Interviewer: The target is a fimbrial protein from Klebsiella pneumoniae: MRRRAWFPFTIDLTSCTPGADVSVYFEKDQYVSTEGRLKNTLSDGTEAENVDVELLNTRFTPINLAETPAVAADGKVARLEAIPVAVAEQDGSASLPFYARYYATDAAKAGKVAAYVNFTVVYP

The starting nanobody, numbered sequentially along its chain, is: DVQLQASGGGSVQAGGSLRLSCVASQNLGKNTALGWYRQVPGSQRERVALIMASVTVYAGSVEGRFTISRDNAKNSIYLQMNNLKPEDSAVYYCRAESENEYWGQGTQVTVSS

Structure prediction before any mutation:
Amino acid sequence: MRRRAWFPFTIDLTSCTPGADVSVYFEKDQYVSTEGRLKNTLSDGTEAENVDVELLNTRFTPINLAETPAVAADGKVARLEAIPVAVAEQDGSASLPFYARYYATDAAKAGKVAAYVNFTVVYP
Amino acid sequence: DVQLQASGGGSVQAGGSLRLSCVASQNLGKNTALGWYRQVPGSQRERVALIMASVTVYAGSVEGRFTISRDNAKNSIYLQMNNLKPEDSAVYYCRAESENEYWGQGTQVTVSS
Repeated sequence: MRRRAWFPFTIDLTSCTPGADVSVYFEKDQYVSTEGRLKNTLSDGTEAENVDVELLNTRFTPINLAETPAVAADGKVARLEAIPVAVAEQDGSASLPFYARYYATDAAKAGKVAAYVNFTVVYP
Repeated sequence: DVQLQASGGGSVQAGGSLRLSCVASQNLGKNTALGWYRQVPGSQRERVALIMASVTVYAGSVEGRFTISRDNAKNSIYLQMNNLKPEDSAVYYCRAESENEYWGQGTQVTVSS
């Protein structure tokens, strides 16, 4: 596997409230390992082995997806996965930036990777 | 292949200002992570500033003094450096990352006391 240090990506939102701040939190589900990373979902014989995908925020802090988000008494999520982004006044759009990197869980074997994560949009 | 050209370095007394520029040979795309890194001899490069989409992030040692910005029409990013200190002396590199990563050749900043 040829490594880059990190892969930047965005979650692009539409139809958000202009002038508001918006963020997401990532959901813990079947795609998440016990260590809070994303599992490689490929199993067709072309897949990389012993490799997870680790998500990071723009401060390069790993996002532990196995932890349950803290929810304050008012129902708001106390832990945000992304730094909140202002919604564009012109068209109600927002782009939330993240990084991903490959994480070797053991002696890695090169191959293809596909990983998935669910998320919930929040207005903090 | 994207080429990045960094410029604007030089010598300045402590407390002074410099503005670094980095021009890309082609359009960088809206989702490209753009940043400035610096390196002193014998050390690893460290990230000084990042801009991705509308979010900016700074190293704690430069926050409040440095400002990263971008001009998509000119395929350029900038680093405005104010209140410079001798410890800011380094070679500054711009970086662009999307599916691939690209580095500028660096520009020397020297801050004298």

Designer: All the structures and binding outcomes here are computed predictions, not measurements.

Interviewer: The first mutant is Val55Ile + Ser98Trp. In the binder, Val55 of CDR2 rests on target Pro97, and the backbone of Ser98 in CDR3 hydrogen-bonds to target Arg4. What happens?

Designer: Predicted affinity is lower, so the starting design remains the baseline. The mutant has no reliable bound position. Either larger side chain might crowd the interface.

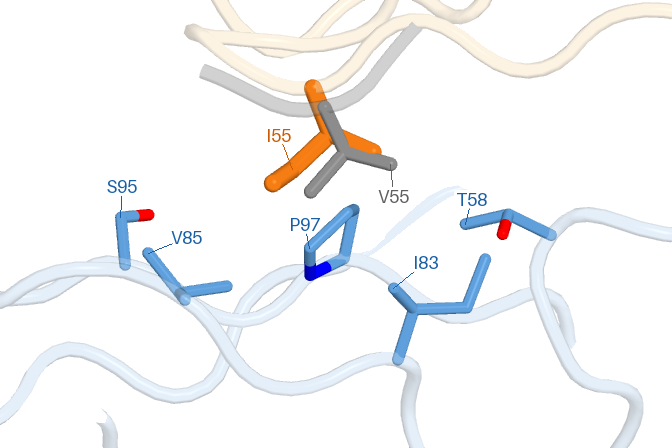
Binder Val55Ile is shown with the old side chain gray, the new one orange, and target residues including Ile83 and Pro97 blue. Throughout, dashed lines are the polar contacts of just the one model drawn; the discussion ignores those that don't recur across predictions.

Interviewer: What about Asn31Arg + Glu101Asp? Asn31 in CDR1 hydrogen-bonds to target Thr10, while Glu101 in CDR3 has no lasting contact.

Designer: That gives a predicted gain and becomes the baseline. Arg31 keeps the hydrogen bond, lies against Thr10 and forms a salt bridge with target Asp12. Asp101 finds no steady partner. Binder Leu50 shifts from target Tyr99 to Thr58, which binder Val57 leaves. Arginine's long reach to an opposite charge is the likeliest benefit, though the mutations are not separated.

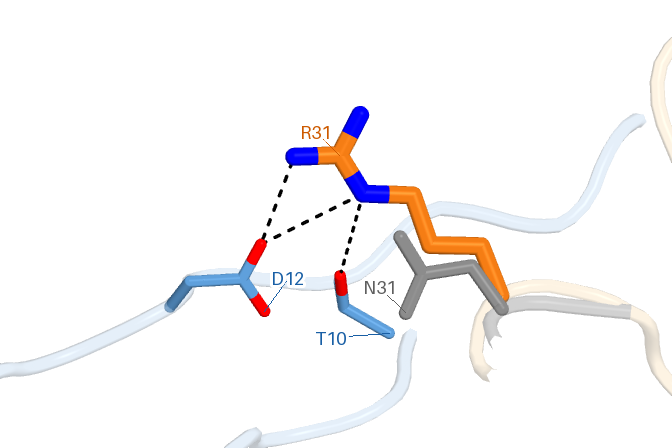
Binder Asn31Arg appears beside target Thr10 and Asp12.

Interviewer: Next is Leu50Tyr + Ser54Pro, both in CDR2. Leu50 leans on target Thr58, and Ser54 grazes target Val85.

Designer: The predicted loss is large, and neither mutation is kept. No convincing complex emerges. Tyrosine may be too bulky, or proline may distort the loop.

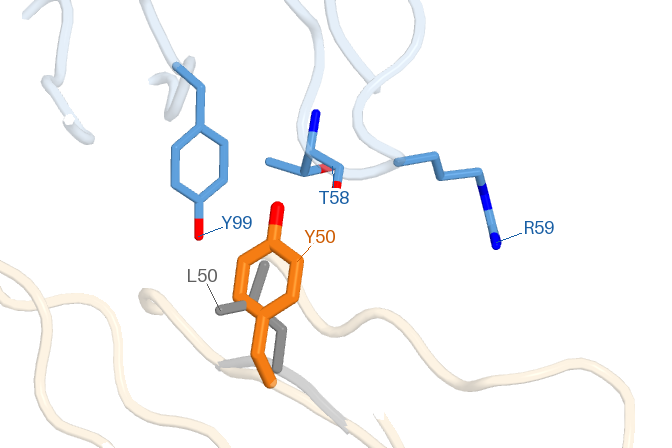
Binder Leu50Tyr is overlaid on the baseline pose near target Thr58, Arg59 and Tyr99.

Interviewer: And Arg31Asp + Leu50Ile? Arg31 holds target Thr10 and Asp12, while Leu50 sits against target Thr58.

Designer: Predicted affinity falls, so the baseline stands. The binder's placement is uncertain, but aspartate would put a negative charge near Asp12, plausibly turning attraction into repulsion. Isoleucine's share is unknown.

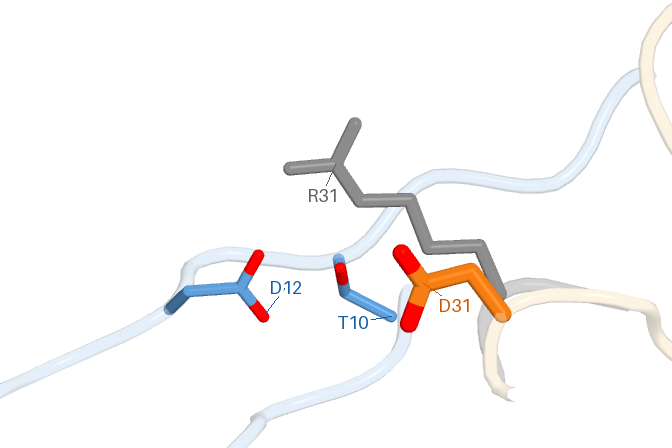
Binder Arg31Asp is drawn with target Thr10 and Asp12.

Interviewer: How does Arg31Tyr + Glu97Lys fare? It replaces the same arginine along with CDR3's Glu97, which lies against target Pro8.

Designer: It brings a large predicted loss and is dropped. Without a dependable pose, I can only suggest that removing the salt bridge, reversing the charge at binder position 97, or both are costly.

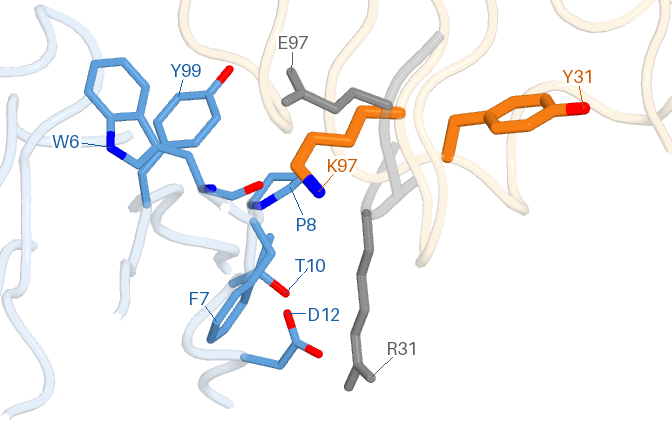
Binder Arg31Tyr + Glu97Lys is laid onto the baseline pose by target Pro8, Thr10, Asp12 and Tyr99.

Interviewer: Then comes Arg31Glu + Ser54Arg, changing the partner of target Thr10 and Asp12 and the serine that brushes target Val85.

Designer: Predicted affinity is far lower, and the baseline is unchanged. No clear binding mode appears. Glutamate would be expected to repel Asp12, and an arginine at binder position 54 may cause trouble of its own.

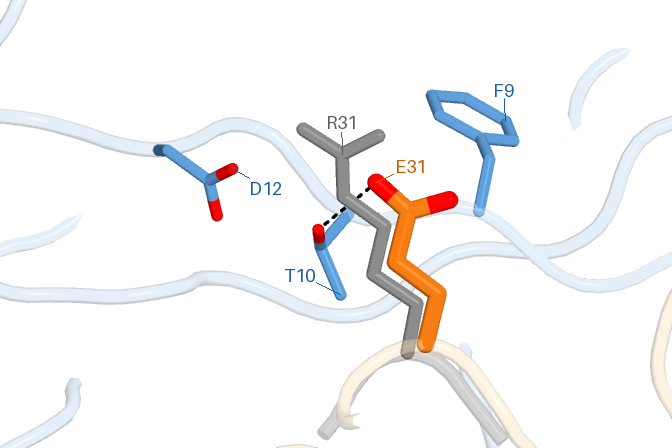
Binder Arg31Glu is shown near target Phe9, Thr10 and Asp12.

Interviewer: What of Ala33Pro + Met52Phe + Ala53Thr? Ala33 in CDR1 touches target Pro8. In CDR2, Met52 covers target Pro8, Phe9 and Pro97, and Ala53 just reaches target Ser95.

Designer: This is a predicted gain, and all three carry forward. Pro33 stays on Pro8, Phe52 spans target Pro8, Thr10, Pro97 and Tyr99, and Thr53 presses against Ser95 and hydrogen-bonds to its backbone. Binder Glu97 moves from Pro8 to Tyr99, while binder Leu50 eases off target Thr58. A flat ring suits proline and tyrosine surfaces, and threonine adds a hydroxyl, so both may help, but no single mutation can take the credit.

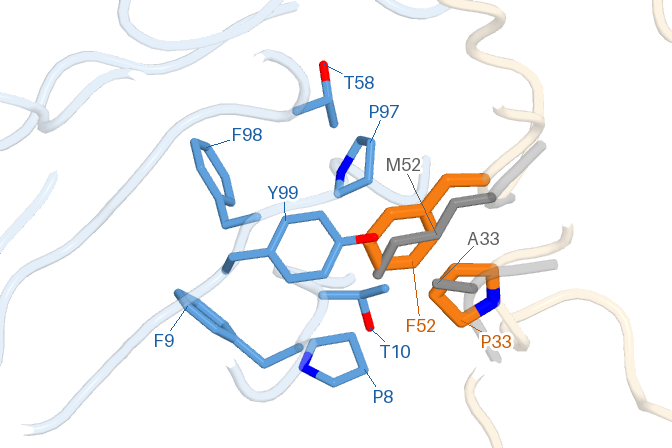
Binder Ala33Pro + Met52Phe appears among target Pro8, Thr10, Pro97 and Tyr99.

Interviewer: Now Phe52Met + Thr53Asn + Glu97Trp. Phe52 and Thr53 have those contacts, while Glu97 rests on and hydrogen-bonds to target Tyr99, with its backbone bonded to target Arg4.

Designer: A large predicted loss rules this mutant out. It cannot be placed with confidence. Disturbing the ring packing and two polar side chains together may be too much, and tryptophan may not fit.

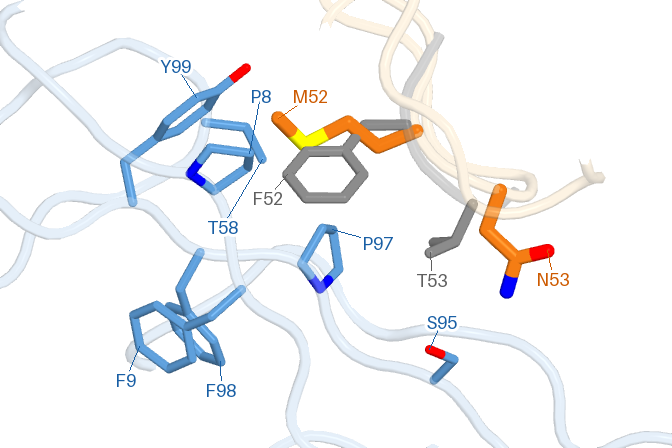
Binder Phe52Met + Thr53Asn is superimposed on the baseline pose near target Pro8, Ser95, Pro97 and Tyr99.

Interviewer: What does Lys30Phe do alone? Lys30, in CDR1, has no persistent contact with the target.

Designer: Predicted affinity is higher, so Phe30 joins the baseline. It only skims target Ser95, and binder Glu99 loses its backbone hydrogen bond to target Arg4. These contacts do not explain the result.

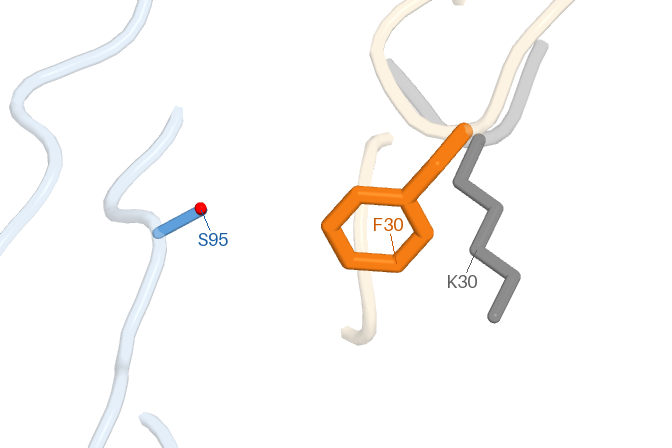
Binder Lys30Phe is drawn beside target Ser95.

Interviewer: Consider Thr53Val + Val55Leu. Thr53 touches target Ser95 and bonds to its backbone, and Val55 nestles against target Ile83 and Pro97.

Designer: Predicted affinity drops sharply, and both are discarded. Val53 contacts Ser95 and Pro97 but makes no hydrogen bond, while Leu55 keeps its neighbours and adds target Thr58. Valine is close to threonine in shape, so the missing hydroxyl is a reasonable suspect, though leucine's bulk could also matter. Touching more residues need not improve a design.

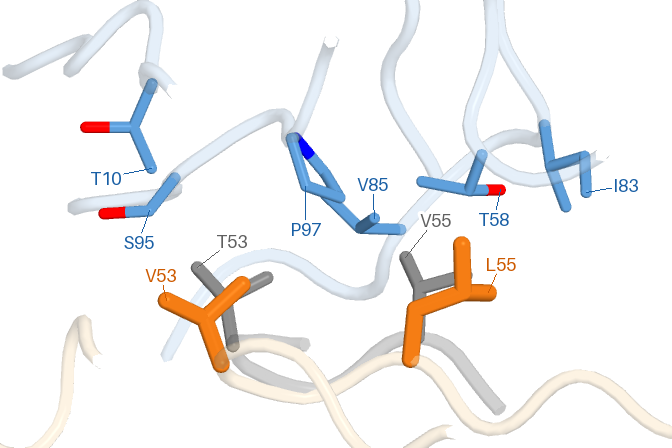
Binder Thr53Val + Val55Leu is shown with target Thr58, Ile83, Ser95 and Pro97.

Interviewer: And Leu50Val + Asn100Asp? Leu50 now only brushes target Thr58 and Tyr99, and Asn100 in CDR3 has no regular partner.

Designer: The pair yields a predicted gain and becomes the baseline. Val50 makes no steady target contact, Asp100 lightly meets target Arg4, and the binder's framework Arg47 gains a hydrogen bond to Tyr99. The smaller valine may make room for Arg47, or aspartate may benefit from the nearby positive charge.

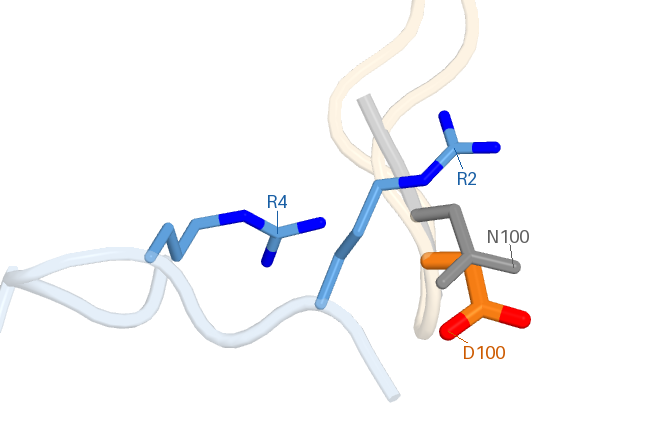
Binder Asn100Asp appears with target Arg2 and Arg4.

Interviewer: How about Ser54Thr + Val57Met in CDR2? Ser54 grazes target Val85, and Val57 lies against target Thr58 and Arg59.

Designer: The result is a predicted loss, so the baseline holds. Thr54 still grazes Val85, while Met57 keeps Thr58 but loses Arg59. Binder Asp100 gains a salt bridge to target Arg3, evidently not enough to compensate. Compact valine may fit this spot better than flexible methionine.

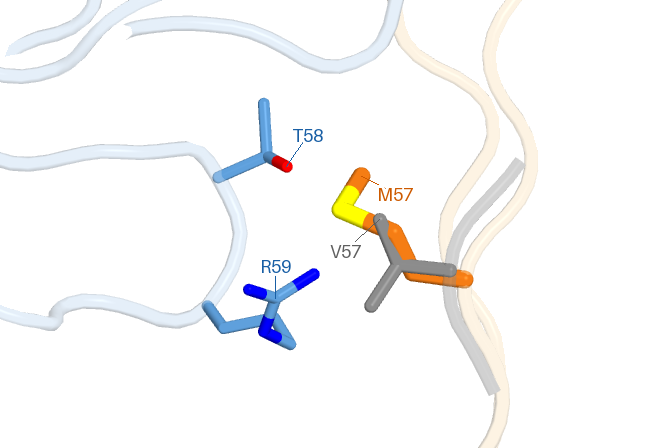
Binder Val57Met is drawn next to target Thr58 and Arg59.

Interviewer: Phe52Tyr adds a hydroxyl to the ring that sits on target Pro8, Thr10, Pro97 and Tyr99. What follows?

Designer: Predicted affinity is much lower, and Phe52 stays. No trustworthy pose remains, and this mutation alone is responsible. The site probably lacks either room or a hydrogen-bond partner for the hydroxyl.

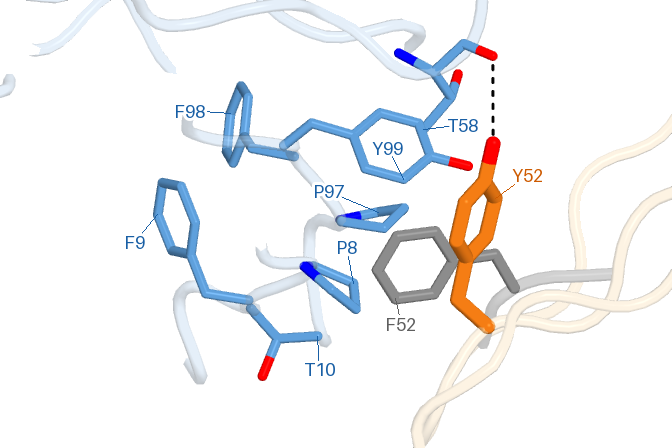
Binder Phe52Tyr is shown among target Pro8, Thr10, Pro97 and Tyr99.

Interviewer: Take Pro33Leu + Val57Trp + Asp101Trp. Pro33 meets target Pro8, Val57 meets target Thr58 and Arg59, and Asp101 now forms a salt bridge with target Arg4.

Designer: There is a large predicted loss, and none is retained. The bound arrangement is unresolved. All three side chains grow, and tryptophan cannot form the salt bridge, so crowding and lost charge pairing are both plausible.

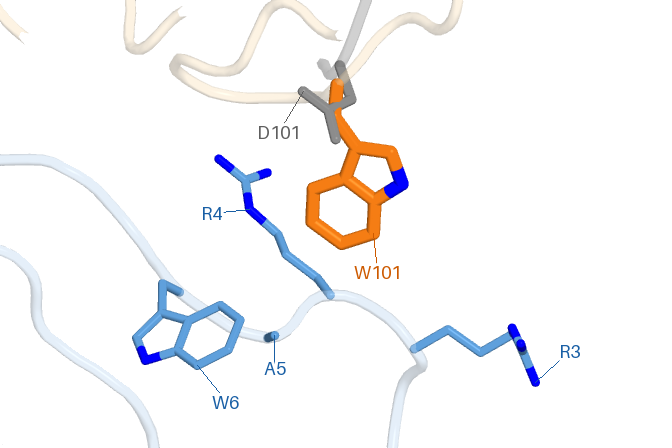
Binder Asp101Trp appears near target Arg3, Arg4, Ala5 and Trp6.

Interviewer: What about Arg31Tyr by itself? Arg31 lies along target Thr10 and Asp12 and pairs with the latter's charge.

Designer: Predicted affinity falls steeply, so arginine remains. Tyr31 still touches both residues, but the salt bridge is gone, as is the one between binder Asp101 and target Arg4. This suggests that position 31 needs positive charge as well as surface contact.

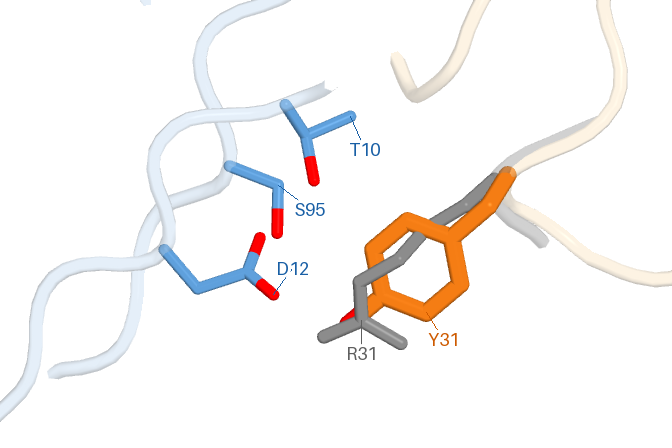
Binder Arg31Tyr is drawn with target Thr10, Asp12 and Ser95.

Interviewer: Next, Phe30Pro + Tyr58Val. Phe30 skims target Ser95, and the backbone of binder Tyr58 in CDR2 hydrogen-bonds to target Arg59.

Designer: That mutant shows a large predicted loss and is set aside. Pro30 has no stable contact, Val58 only grazes Arg59 without the hydrogen bond, and binder Arg31 no longer lies snugly against target Asp12. Since valine has the same backbone groups as tyrosine, the missing bond hints at a shift in local shape.

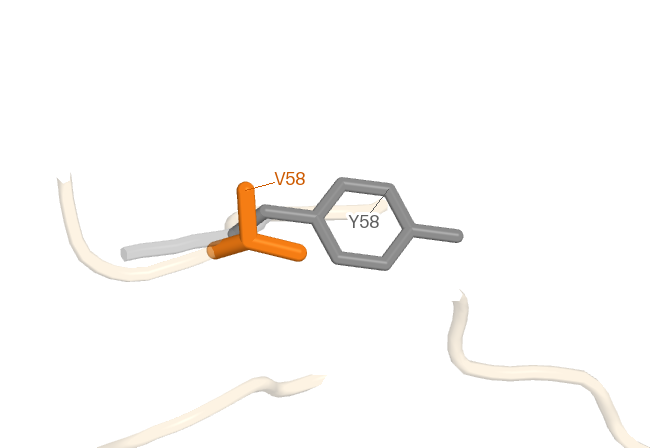
Binder Tyr58Val is shown with no target residue close enough to draw.

Interviewer: And Pro33Leu + Tyr58Glu + Glu99Tyr? Pro33 rests on target Pro8, Tyr58 bonds through its backbone to target Arg59, and Glu99 in CDR3 just reaches target Arg4.

Designer: Predicted affinity is far lower, leaving the baseline in place. The mutant has no well-defined position on the target. Both mutants containing Leu33 fare badly, which may mean space beside Pro8 is tight, but each carries other mutations.

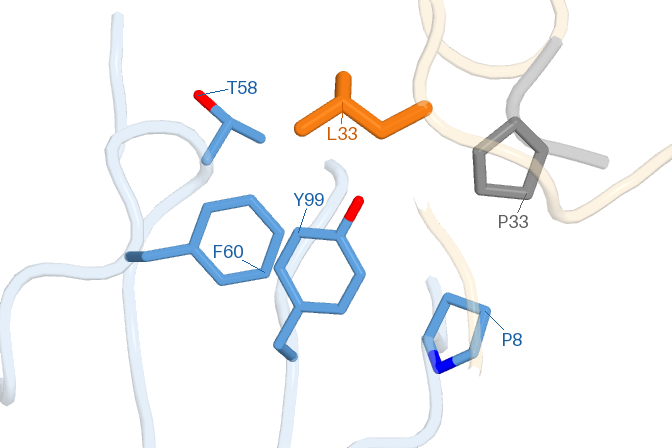
Binder Pro33Leu appears beside target Pro8, Thr58, Phe60 and Tyr99.

Interviewer: Which design is best overall?

Designer: The one carrying Lys30Phe + Asn31Arg + Ala33Pro + Leu50Val + Met52Phe + Ala53Thr + Asn100Asp + Glu101Asp. Its predicted affinity is far higher than the starting design's, and its interface is modelled with moderate confidence.

Its sequence is: DVQLQASGGGSVQAGGSLRLSCVASQNLGFRTPLGWYRQVPGSQRERVAVIFTSVTVYAGSVEGRFTISRDNAKNSIYLQMNNLKPEDSAVYYCRAESEDDYWGQGTQVTVSS

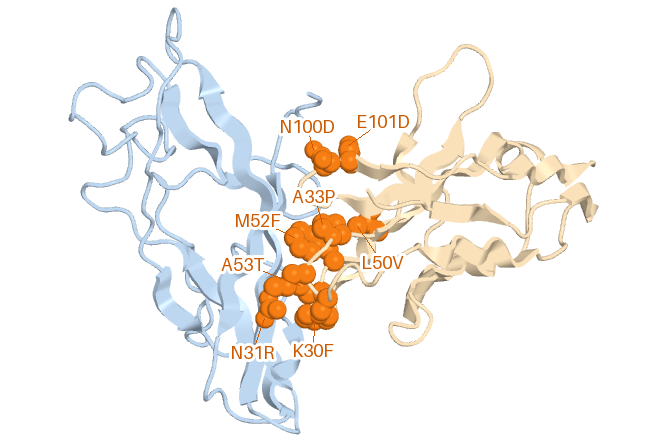
The whole complex shows the target in pale blue and the binder in pale orange, with side chains that differ from the start as orange spheres.

Interviewer: So what does this target want from a binder?

Designer: The predictions most clearly favor arginine at binder position 31, pairing with target Asp12, and phenylalanine at 52, covering the strand residues Pro8, Thr10, Pro97 and Tyr99. Tyrosine at either position is enough for a large predicted loss. Binder Phe30 is also favored on its own, for unclear reasons.

The remaining advice rests on grouped mutations and modelled contacts. These favor compact binder residues: proline at 33 against target Pro8, valine at 50, valine at 55 against target Ile83 and Pro97, and valine at 57 against target Thr58 and Arg59. Around them, hydrogen bonds link binder Thr53 to target Ser95, the binder's Tyr58 backbone to target Arg59, and binder Arg47 and Glu97 to target Tyr99. An acidic CDR3 appears to suit target Arg4, which is held by binder Asp101 and the Ser98 backbone.

The predictions argue against acidic residues at binder position 31, bulkier replacements at the compact positions, and trading a hydrogen bond or salt bridge for extra nonpolar contact.